Student: A tryptophan on a short helix stands out in this site. The target is an Ada DNA repair metal-binding domain-containing protein from Alphaproteobacteria, possibly just one domain of it.

Its sequence is: MCDDDTRWRAIETCDVKAAGTFVYGRDADRIYHSPICRTRPERDGVRFFDTPEAARQQGFRPCKDCYPDQAAWLAGASRWM

The binder starts as this nanobody: QVQLQESGGGLVQTGGSLRLSCKASGRTSSILIMAWSRQAPGKQREFVASIAARDGETYYSGSVKGRFTVSRDNAKETVYLQMNDLKPEDSAVYYCAALLDEEDDDRPRLAVYWGRGTQVTVSS

Structure prediction before any mutation:
Amino acid sequence: MCDDDTRWRAIETCDVKAAGTFVYGRDADRIYHSPICRTRPERDGVRFFDTPEAARQQGFRPCKDCYPDQAAWLAGASRWM
Amino acid sequence: QVQLQESGGGLVQTGGSLRLSCKASGRTSSILIMAWSRQAPGKQREFVASIAARDGETYYSGSVKGRFTVSRDNAKETVYLQMNDLKPEDSAVYYCAALLDEEDDDRPRLAVYWGRGTQVTVSS
């Protein structure tokens, strides 16, 4: 577990280790992303989710450019299934 | 794009060992993660192990932790899976996968590539 500032830093640095630890999204489009997505979000408006399922329960759909569920699975989060 | 080719599968007795190899070719500098999965007949594909390309950090499923070791040879663009203390339930087709940071003219994106698999059979 880590706080939002740590998660934001992982997005800023494209930290591959984070791909299995959280996803993020914005209410504006309700798309969730891997922390290593090439999208460059502004910090304002970013929401963090502990799992892809948590994001889906809030009405978010997966990004078609970063495959957040597969990226997480390959980074070792296979038990999120 | 990359291509992944697994090798090293075969028949081994319970308690034995095998070492699988996965050679990556193509745009291998874009690889972020290499991973192993497996699929036994009638079962869903399951995660086995992965290694991050940049720092070499590894992850293992609980069913193989302590028995399997994933490693990478940067010079040869090859990832290995050392499988020790093999059990009949380890029998499966083992697949290599790679997560890449692909950039094209229109927009950057991630991609996942899979190998064709190599059969591992552990006899009792």
């Amino acid at each position: 577990m880590c706080d939002d500032d740590t998660r934001w830093r992982a997005i800023e640095t494209c930290d591959v280790k984070a791909a299995g630890t959280f996803v993020y999204g914005r209410d504006a489009d309700r798309i969730y992303h891997s922390p290593i997505c090439r999208t460059r979000p502004e910090r304002d408006g970013v929401r963090f989710f502990d799992t892809p399922e948590a994001a889906r329960q809030q009405g978010f759909r997966p990004c078609k450019d970063c495959y957040p569920d597969q990226a997480a699975w390959l980074a070792g989060a296979s038990r999120w299934m | 794009q990359v291509q992944l080719q697994e090798s090293g599968g075969g028949l081994v007795q319970t308690g034995g060992s095998l070492r699988l190899s996965c050679k990556a070719s193509g745009r291998t500098s874009s690889i972020l993660i290499m991973a192993w999965s497996r699929q036994a007949p009638g079962k869903q594909r399951e995660f086995v192990a992965s290694i991050a390309a940049r720092d070499g950090e590894t992850y293992y499923s609980g069913s193989v932790k302590g028995r399997f070791t994933v490693s990478r040879d940067n010079a040869k663009e090859t990832v290995y899976l050392q499988m020790n203390d093999l059990k009949p339930e380890d029998s499966a087709v083992y697949y290599c996968a790679a997560l890449l940071d692909e950039e094209d003219d229109d927009r950057p994106r991630l991609a996942v590539y899979w190998g064709r698999g190599t059969q591992v059979t552990v006899s009792s």

How do the two meet?

Tutor: Every structure and outcome here is a computational prediction, and none is measured. With each chain numbered sequentially, that tryptophan is the target's W73, and it lies against binder framework residues S37, F47 and W114. The binder's CDR1 loop covers the target's V16, L74 and A75, while CDR2 reaches its K17. CDR3 spans the target's R38 and D65 and the nonpolar surface nearby. This design is our first baseline.

Student: Do the binder mutations L32I, I33F, Y59S and V112N together push affinity up or down?

Tutor: Far down, in the prediction. In the baseline, L32 and I33 share the target's V16, Y59 rests on its A75 and G76, and V112 meets its Q70 and L74. The mutant has no reliable placement, so its contacts are unknown. Crowding in CDR1 or lost nonpolar surface could be responsible.

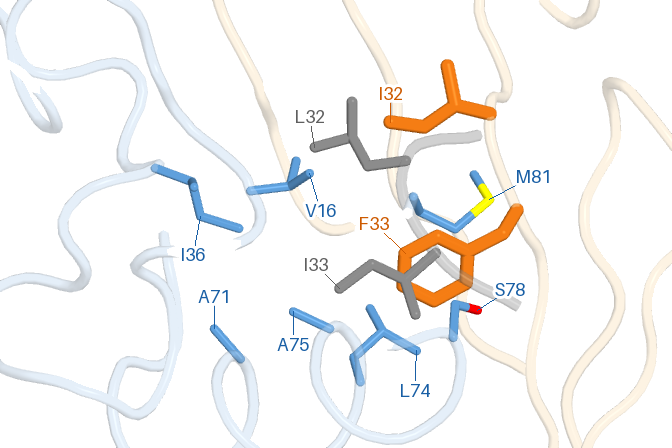
I33F and L32I near the target's V16, L74 and A75, with old side chains gray, new ones orange and target residues blue. Dashes in these pictures mark polar contacts in a single prediction; the text follows the consensus of the predictions, so the two can differ.

Student: Choose one label for S50A, Y59F, D101A and P108L combined: beneficial, detrimental or neutral.

Tutor: Strongly detrimental to predicted binding, with no trustworthy pose. Alanine can make neither S50's hydrogen bond to the backbone of target L74 nor D101's salt bridge to target R38. Those losses are plausible causes, though all four mutations share the result.

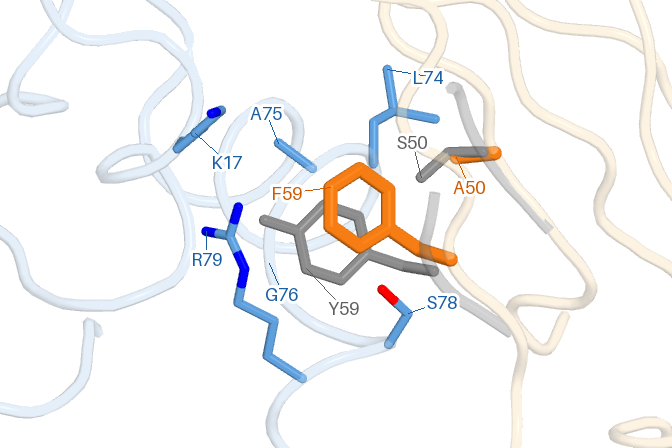
Y59F and S50A beside the target's L74, A75 and G76.

Student: Does P108L alone improve, impair or maintain binding?

Tutor: It is predicted to maintain it, so the baseline keeps proline. Either residue at this CDR3 position lies against target R38, whose long hydrocarbon stem offers a surface for nonpolar side chains.

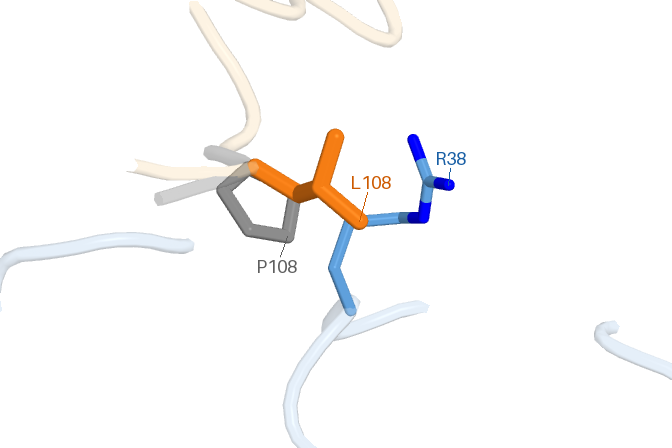
P108L next to the target's R38.

Student: How does binding shift, if at all, with A111G?

Tutor: It shifts upward in the prediction, and this mutant becomes the baseline. Alanine and glycine both only graze target Y67, but the binder's neighboring V112 now packs against that ring, while its L99 loses contact with target L74. Removing the methyl group may let CDR3 settle differently.

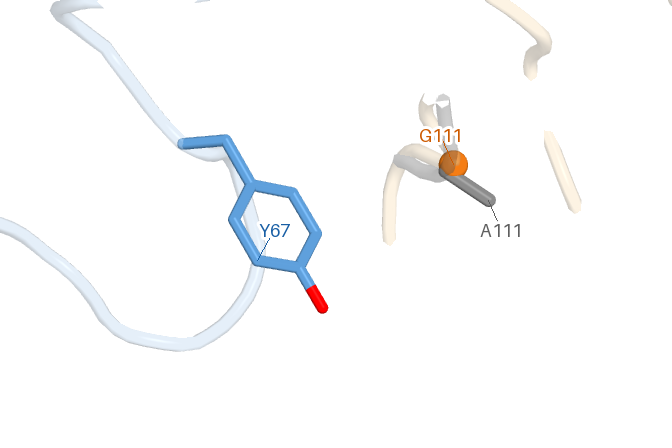
A111G near the target's Y67.

Student: With D55L, E57L, D101K and E102L, would you call the binder stronger or weaker?

Tutor: Much weaker, as modelled, and it finds no dependable position. In the baseline, D55 pairs with target K17 and E57 leans on it, while D101 pairs with target R38 and E102 brushes it. Removing four acids and setting a lysine beside an arginine probably spoils the charge match.

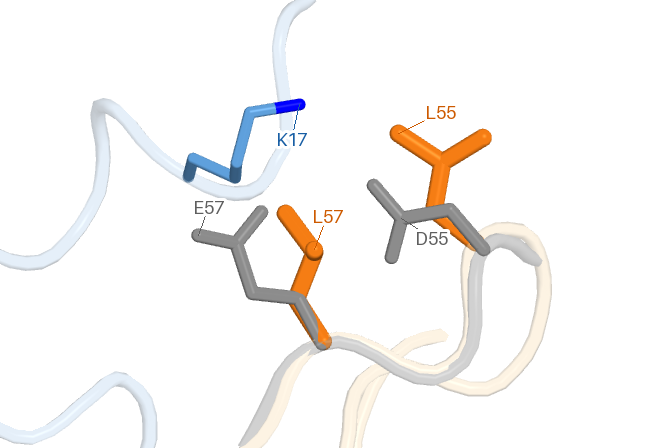
E57L and D55L by the target's K17, with the mutant laid onto the earlier design's pose.

Student: Which way does R107H move affinity?

Tutor: Neither way, the prediction suggests, and arginine stays. Its salt bridge from CDR3 to target D65 gives way to a hydrogen bond and packing from histidine, apparently a fair exchange.

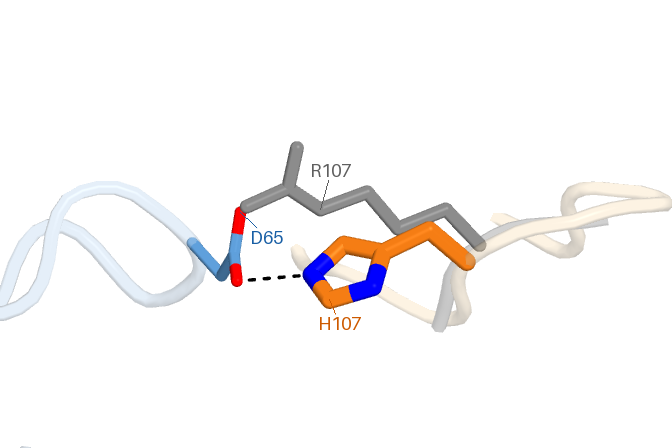
R107H beside the target's D65.

Student: What label fits L32G, I33E, Y59V and L110V together?

Tutor: Highly detrimental, by prediction, with no settled pose. I33E brings a charge to a nonpolar patch, and the others shrink side chains that touch the target. L110 normally rests on the target's I36 and C66 and forms a backbone hydrogen bond with its D65. Valine could keep that bond yet fall short of the packing, though its own effect is not isolated.

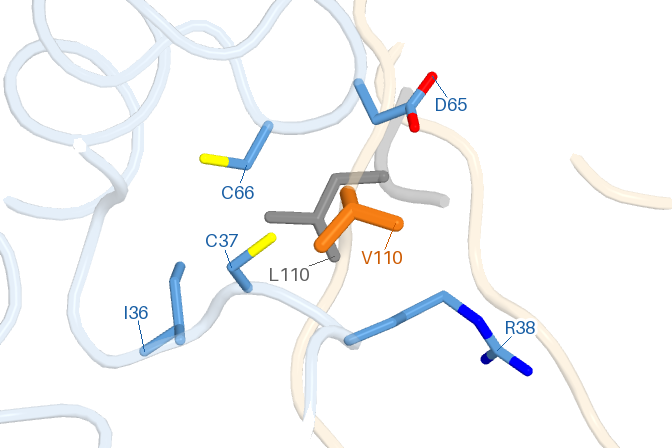
L110V among the target's I36, R38, D65 and C66.

Student: What is your estimate for E102D?

Tutor: Predicted binding is maintained, and the baseline is unchanged. Glutamate only skims target R38, and the shorter aspartate has no consistent contact, so there seems little to lose.

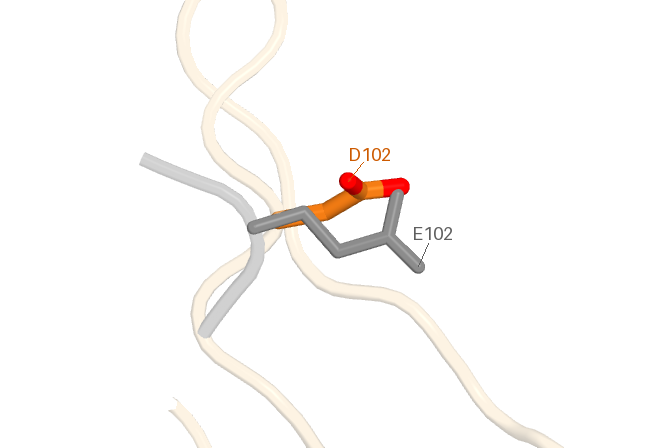
E102D, with no target residue close enough to be drawn.

Student: Does binding shift with I33V, A52D, E103D and P108Y?

Tutor: It is computed to shift far downward, leaving no credible pose. I33V trims a side chain touching three target residues, and E103D shortens one that pairs with target R38. Tyrosine adds bulk beside that arginine, and A52D adds charge where CDR2 has no steady contact. Their effects cannot be separated.

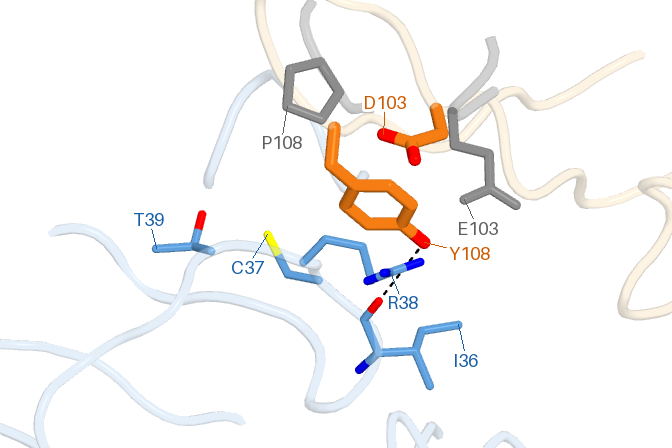
P108Y and E103D near the target's I36, R38 and T39.

Student: Would Y59V, L99P, R109A and L110D make a stronger or weaker binder?

Tutor: A far weaker one is expected, and its placement is uncertain. In CDR3, L99 touches target A71, R109 lies along target D65, and L110 covers the target's I36 and C66. Proline may distort the loop, and aspartate is a poor chemical match for the surface under L110.

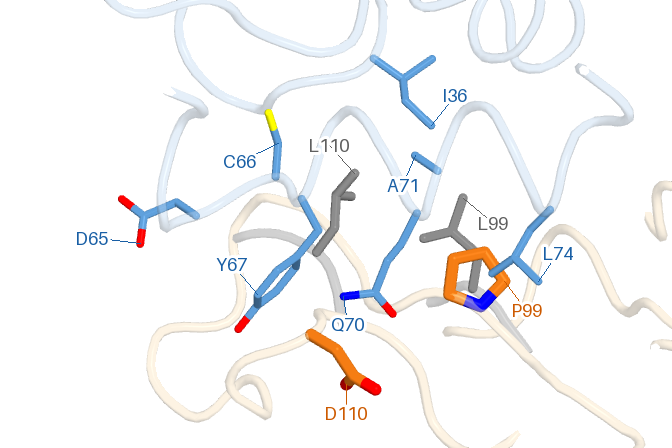
L99P and L110D near the target's I36, C66 and A71, overlaid on the earlier design's pose.

Student: Do A52I, E57D, L100T and P108L send affinity up or down?

Tutor: Far up, in the prediction, and all four join A111G in the baseline. In CDR2, I52 reaches target V16, where alanine has no steady contact, and D57 adds a salt bridge to target K17 while still packing against it. T100, like the leucine it replaces, makes no lasting contact, L108 stays on target R38, and the binder's L99 regains target L74. Since P108L alone is neutral in the starting design, the CDR2 contacts are a tempting explanation, but neither is tested separately.

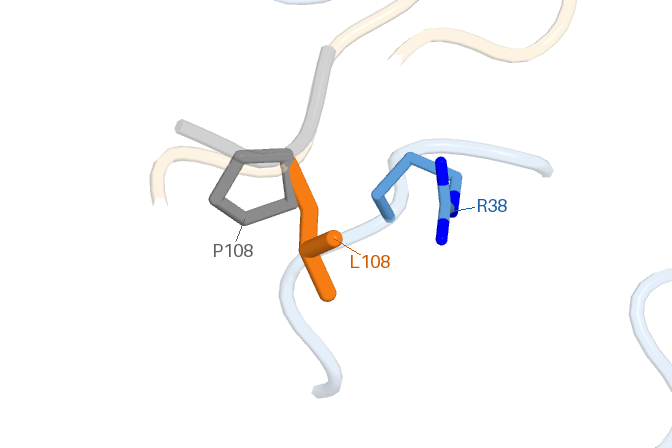
P108L against the target's R38.

Student: Are L32D, A35I, D101R and R107K beneficial, detrimental or neutral as a set?

Tutor: Severely detrimental, as computed, with no clear pose. D101R replaces an acidic partner of target R38 with a like charge, which may repel it. L32D puts an acid near the target's V16 and I36, A35I adds bulk near its L74, and R107K alters the partner of its D65. Any of these could contribute.

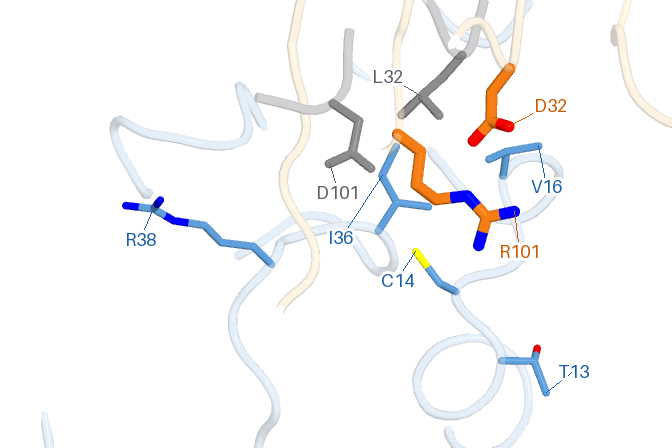
D101R and L32D near the target's V16, I36 and R38.

Student: Would L32F, D55W, D57E and L110G improve, impair or maintain binding?

Tutor: They likely impair it greatly, by prediction, and no pose is convincing. Both acids paired with target K17 change, and a ring replaces the lightly touching L32. Glycine also removes the side chain now spanning the target's I36, R38 and C66, which could leave a gap and loosen CDR3.

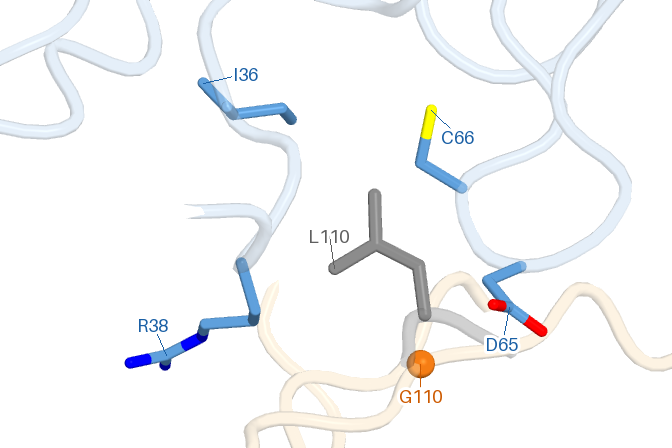
L110G beside the target's I36, R38, D65 and C66.

Student: Where does binding go with L32M, I33Y, D55Y and L110G?

Tutor: Sharply downward in the model, again without a reliable placement. The L110 side chain and D55's charge are gone here too, and tyrosine may be too large for I33's place among the target's V16, L74 and A75.

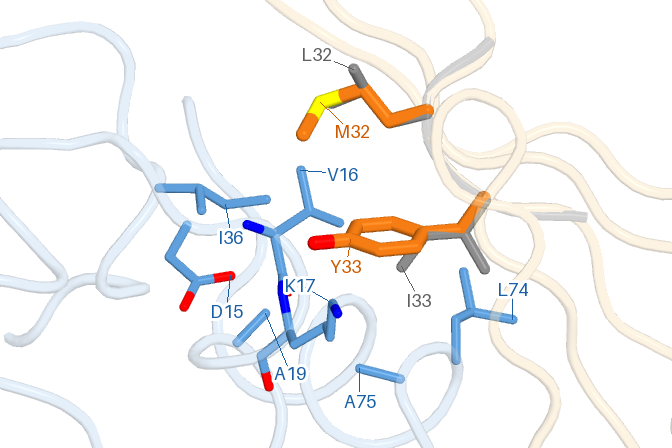
I33Y and L32M near the target's V16, L74 and A75, laid onto the earlier design's pose.

Student: Is the binder stronger or weaker with V112Q alone?

Tutor: Much weaker, the prediction says, so valine stays. It packs against the target's Y67 and Q70, whereas glutamine keeps only Q70. This single mutation suggests that the spot suits a compact nonpolar side chain better than a long polar one.

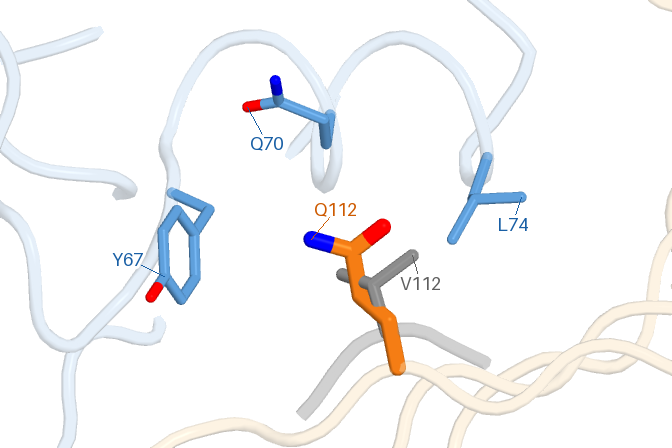
V112Q among the target's Y67, Q70 and L74.

Student: Does R109H raise or lower affinity?

Tutor: Neither, as modelled, and it is not carried forward. Histidine lies against target D65 as arginine does. Elsewhere, binder Y59 gains target G76, L99 loses target L74, and E102 and L110 lose contacts with target R38. The contacts alone do not explain why these changes balance.

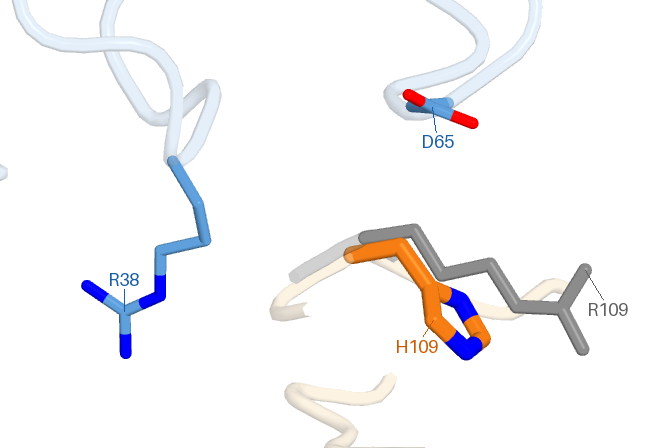
R109H near the target's R38 and D65.

Student: How would you label L108Y?

Tutor: Detrimental to predicted binding, so leucine remains. Tyrosine still touches target R38, but that arginine loses its packing with binder D101 and L110 and its hydrogen bond to the backbone of binder E102. The ring may disturb an arrangement that accommodates proline or leucine.

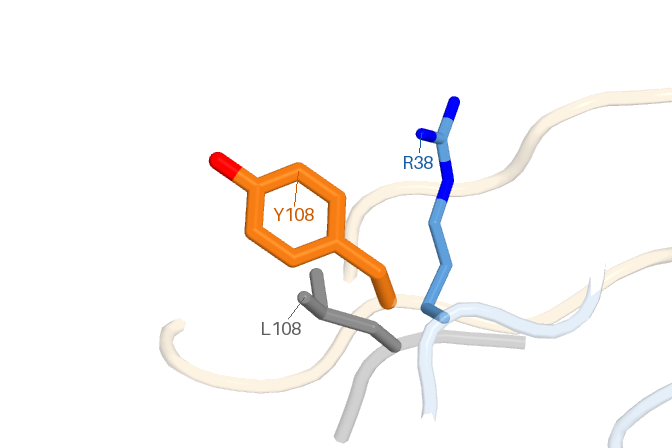
L108Y next to the target's R38.

Student: What happens to binding with D55W, L108E, L110F and G111W?

Tutor: It is expected to be badly impaired, with no dependable pose. D55W removes a salt bridge to target K17, and L108E swaps a nonpolar neighbor of target R38 for a charged one. Rings at 110 and 111 may overcrowd CDR3 near the target's C66 and Y67.

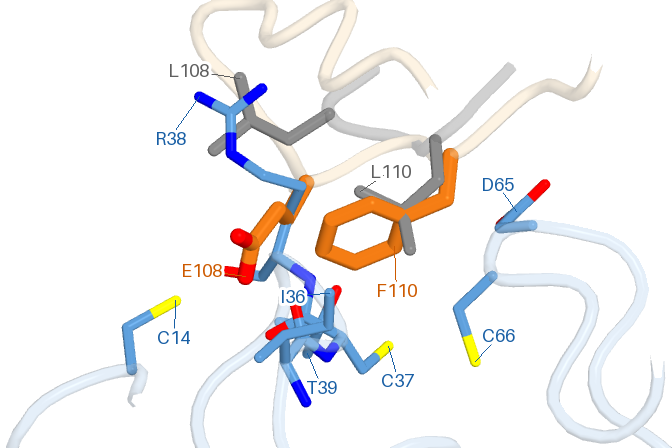
L110F and L108E near the target's I36, R38 and C66, overlaid on the earlier design's pose.

Student: How does binding shift with S50L, D55W, Y59E and L99R?

Tutor: Far downward, as predicted, and the mutant cannot be placed with confidence. It gives up S50's hydroxyl and D55's charge, and puts an acid at the lightly touching position 59. L99R brings a charge to the target's nonpolar A71 and L74, where burial would probably be costly.

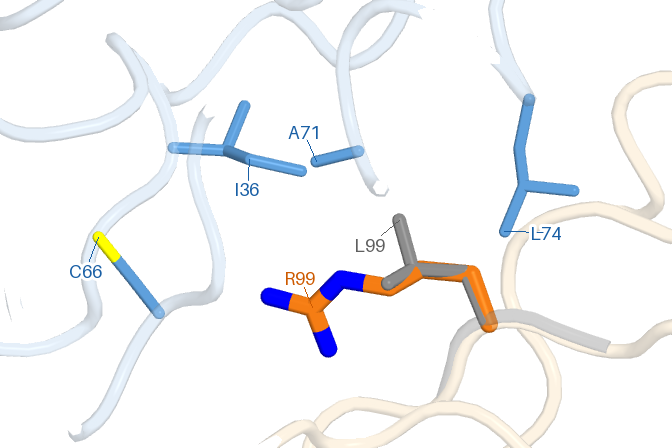
L99R near the target's A71 and L74, laid onto the earlier design's pose.

Student: Which design comes out best overall?

Tutor: The one carrying A52I, E57D, L100T, P108L and A111G. Its predicted binding is far better than the starting design's, with moderate confidence in the modelled interface.

Its sequence is: QVQLQESGGGLVQTGGSLRLSCKASGRTSSILIMAWSRQAPGKQREFVASIIARDGDTYYSGSVKGRFTVSRDNAKETVYLQMNDLKPEDSAVYYCAALTDEEDDDRLRLGVYWGRGTQVTVSS

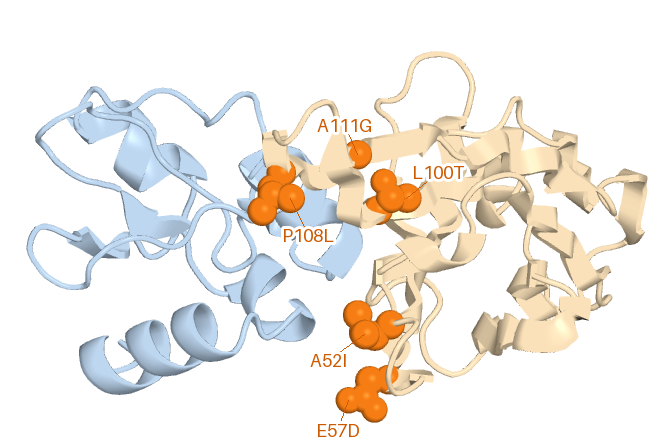
The whole final complex, with the target pale blue, the binder pale orange and side chains that differ from the start as orange spheres.

Student: So what does this target want from a binder?

Tutor: The predictions favor nonpolar packing flanked by matched charges. Binder framework residues S37, R45, F47 and W114 surround target W73, although no mutant tests them. Aliphatic side chains at binder positions 33, 52, 99 and 110 cover the target's V16, I36, A71 and L74, and S50 bonds to the backbone of that L74. Acids at 55 and 57 face target K17, D101 faces target R38, and either arginine or histidine at 107 or 109 serves target D65.

The clearest evidence comes from single mutations in CDR3, which favor glycine over alanine at 111, valine over glutamine at 112, and proline or leucine over tyrosine at 108. The combined mutants argue, less specifically, against removing the acids facing K17 and R38, putting charges or large rings on the nonpolar patches, and cutting back the binder's L110.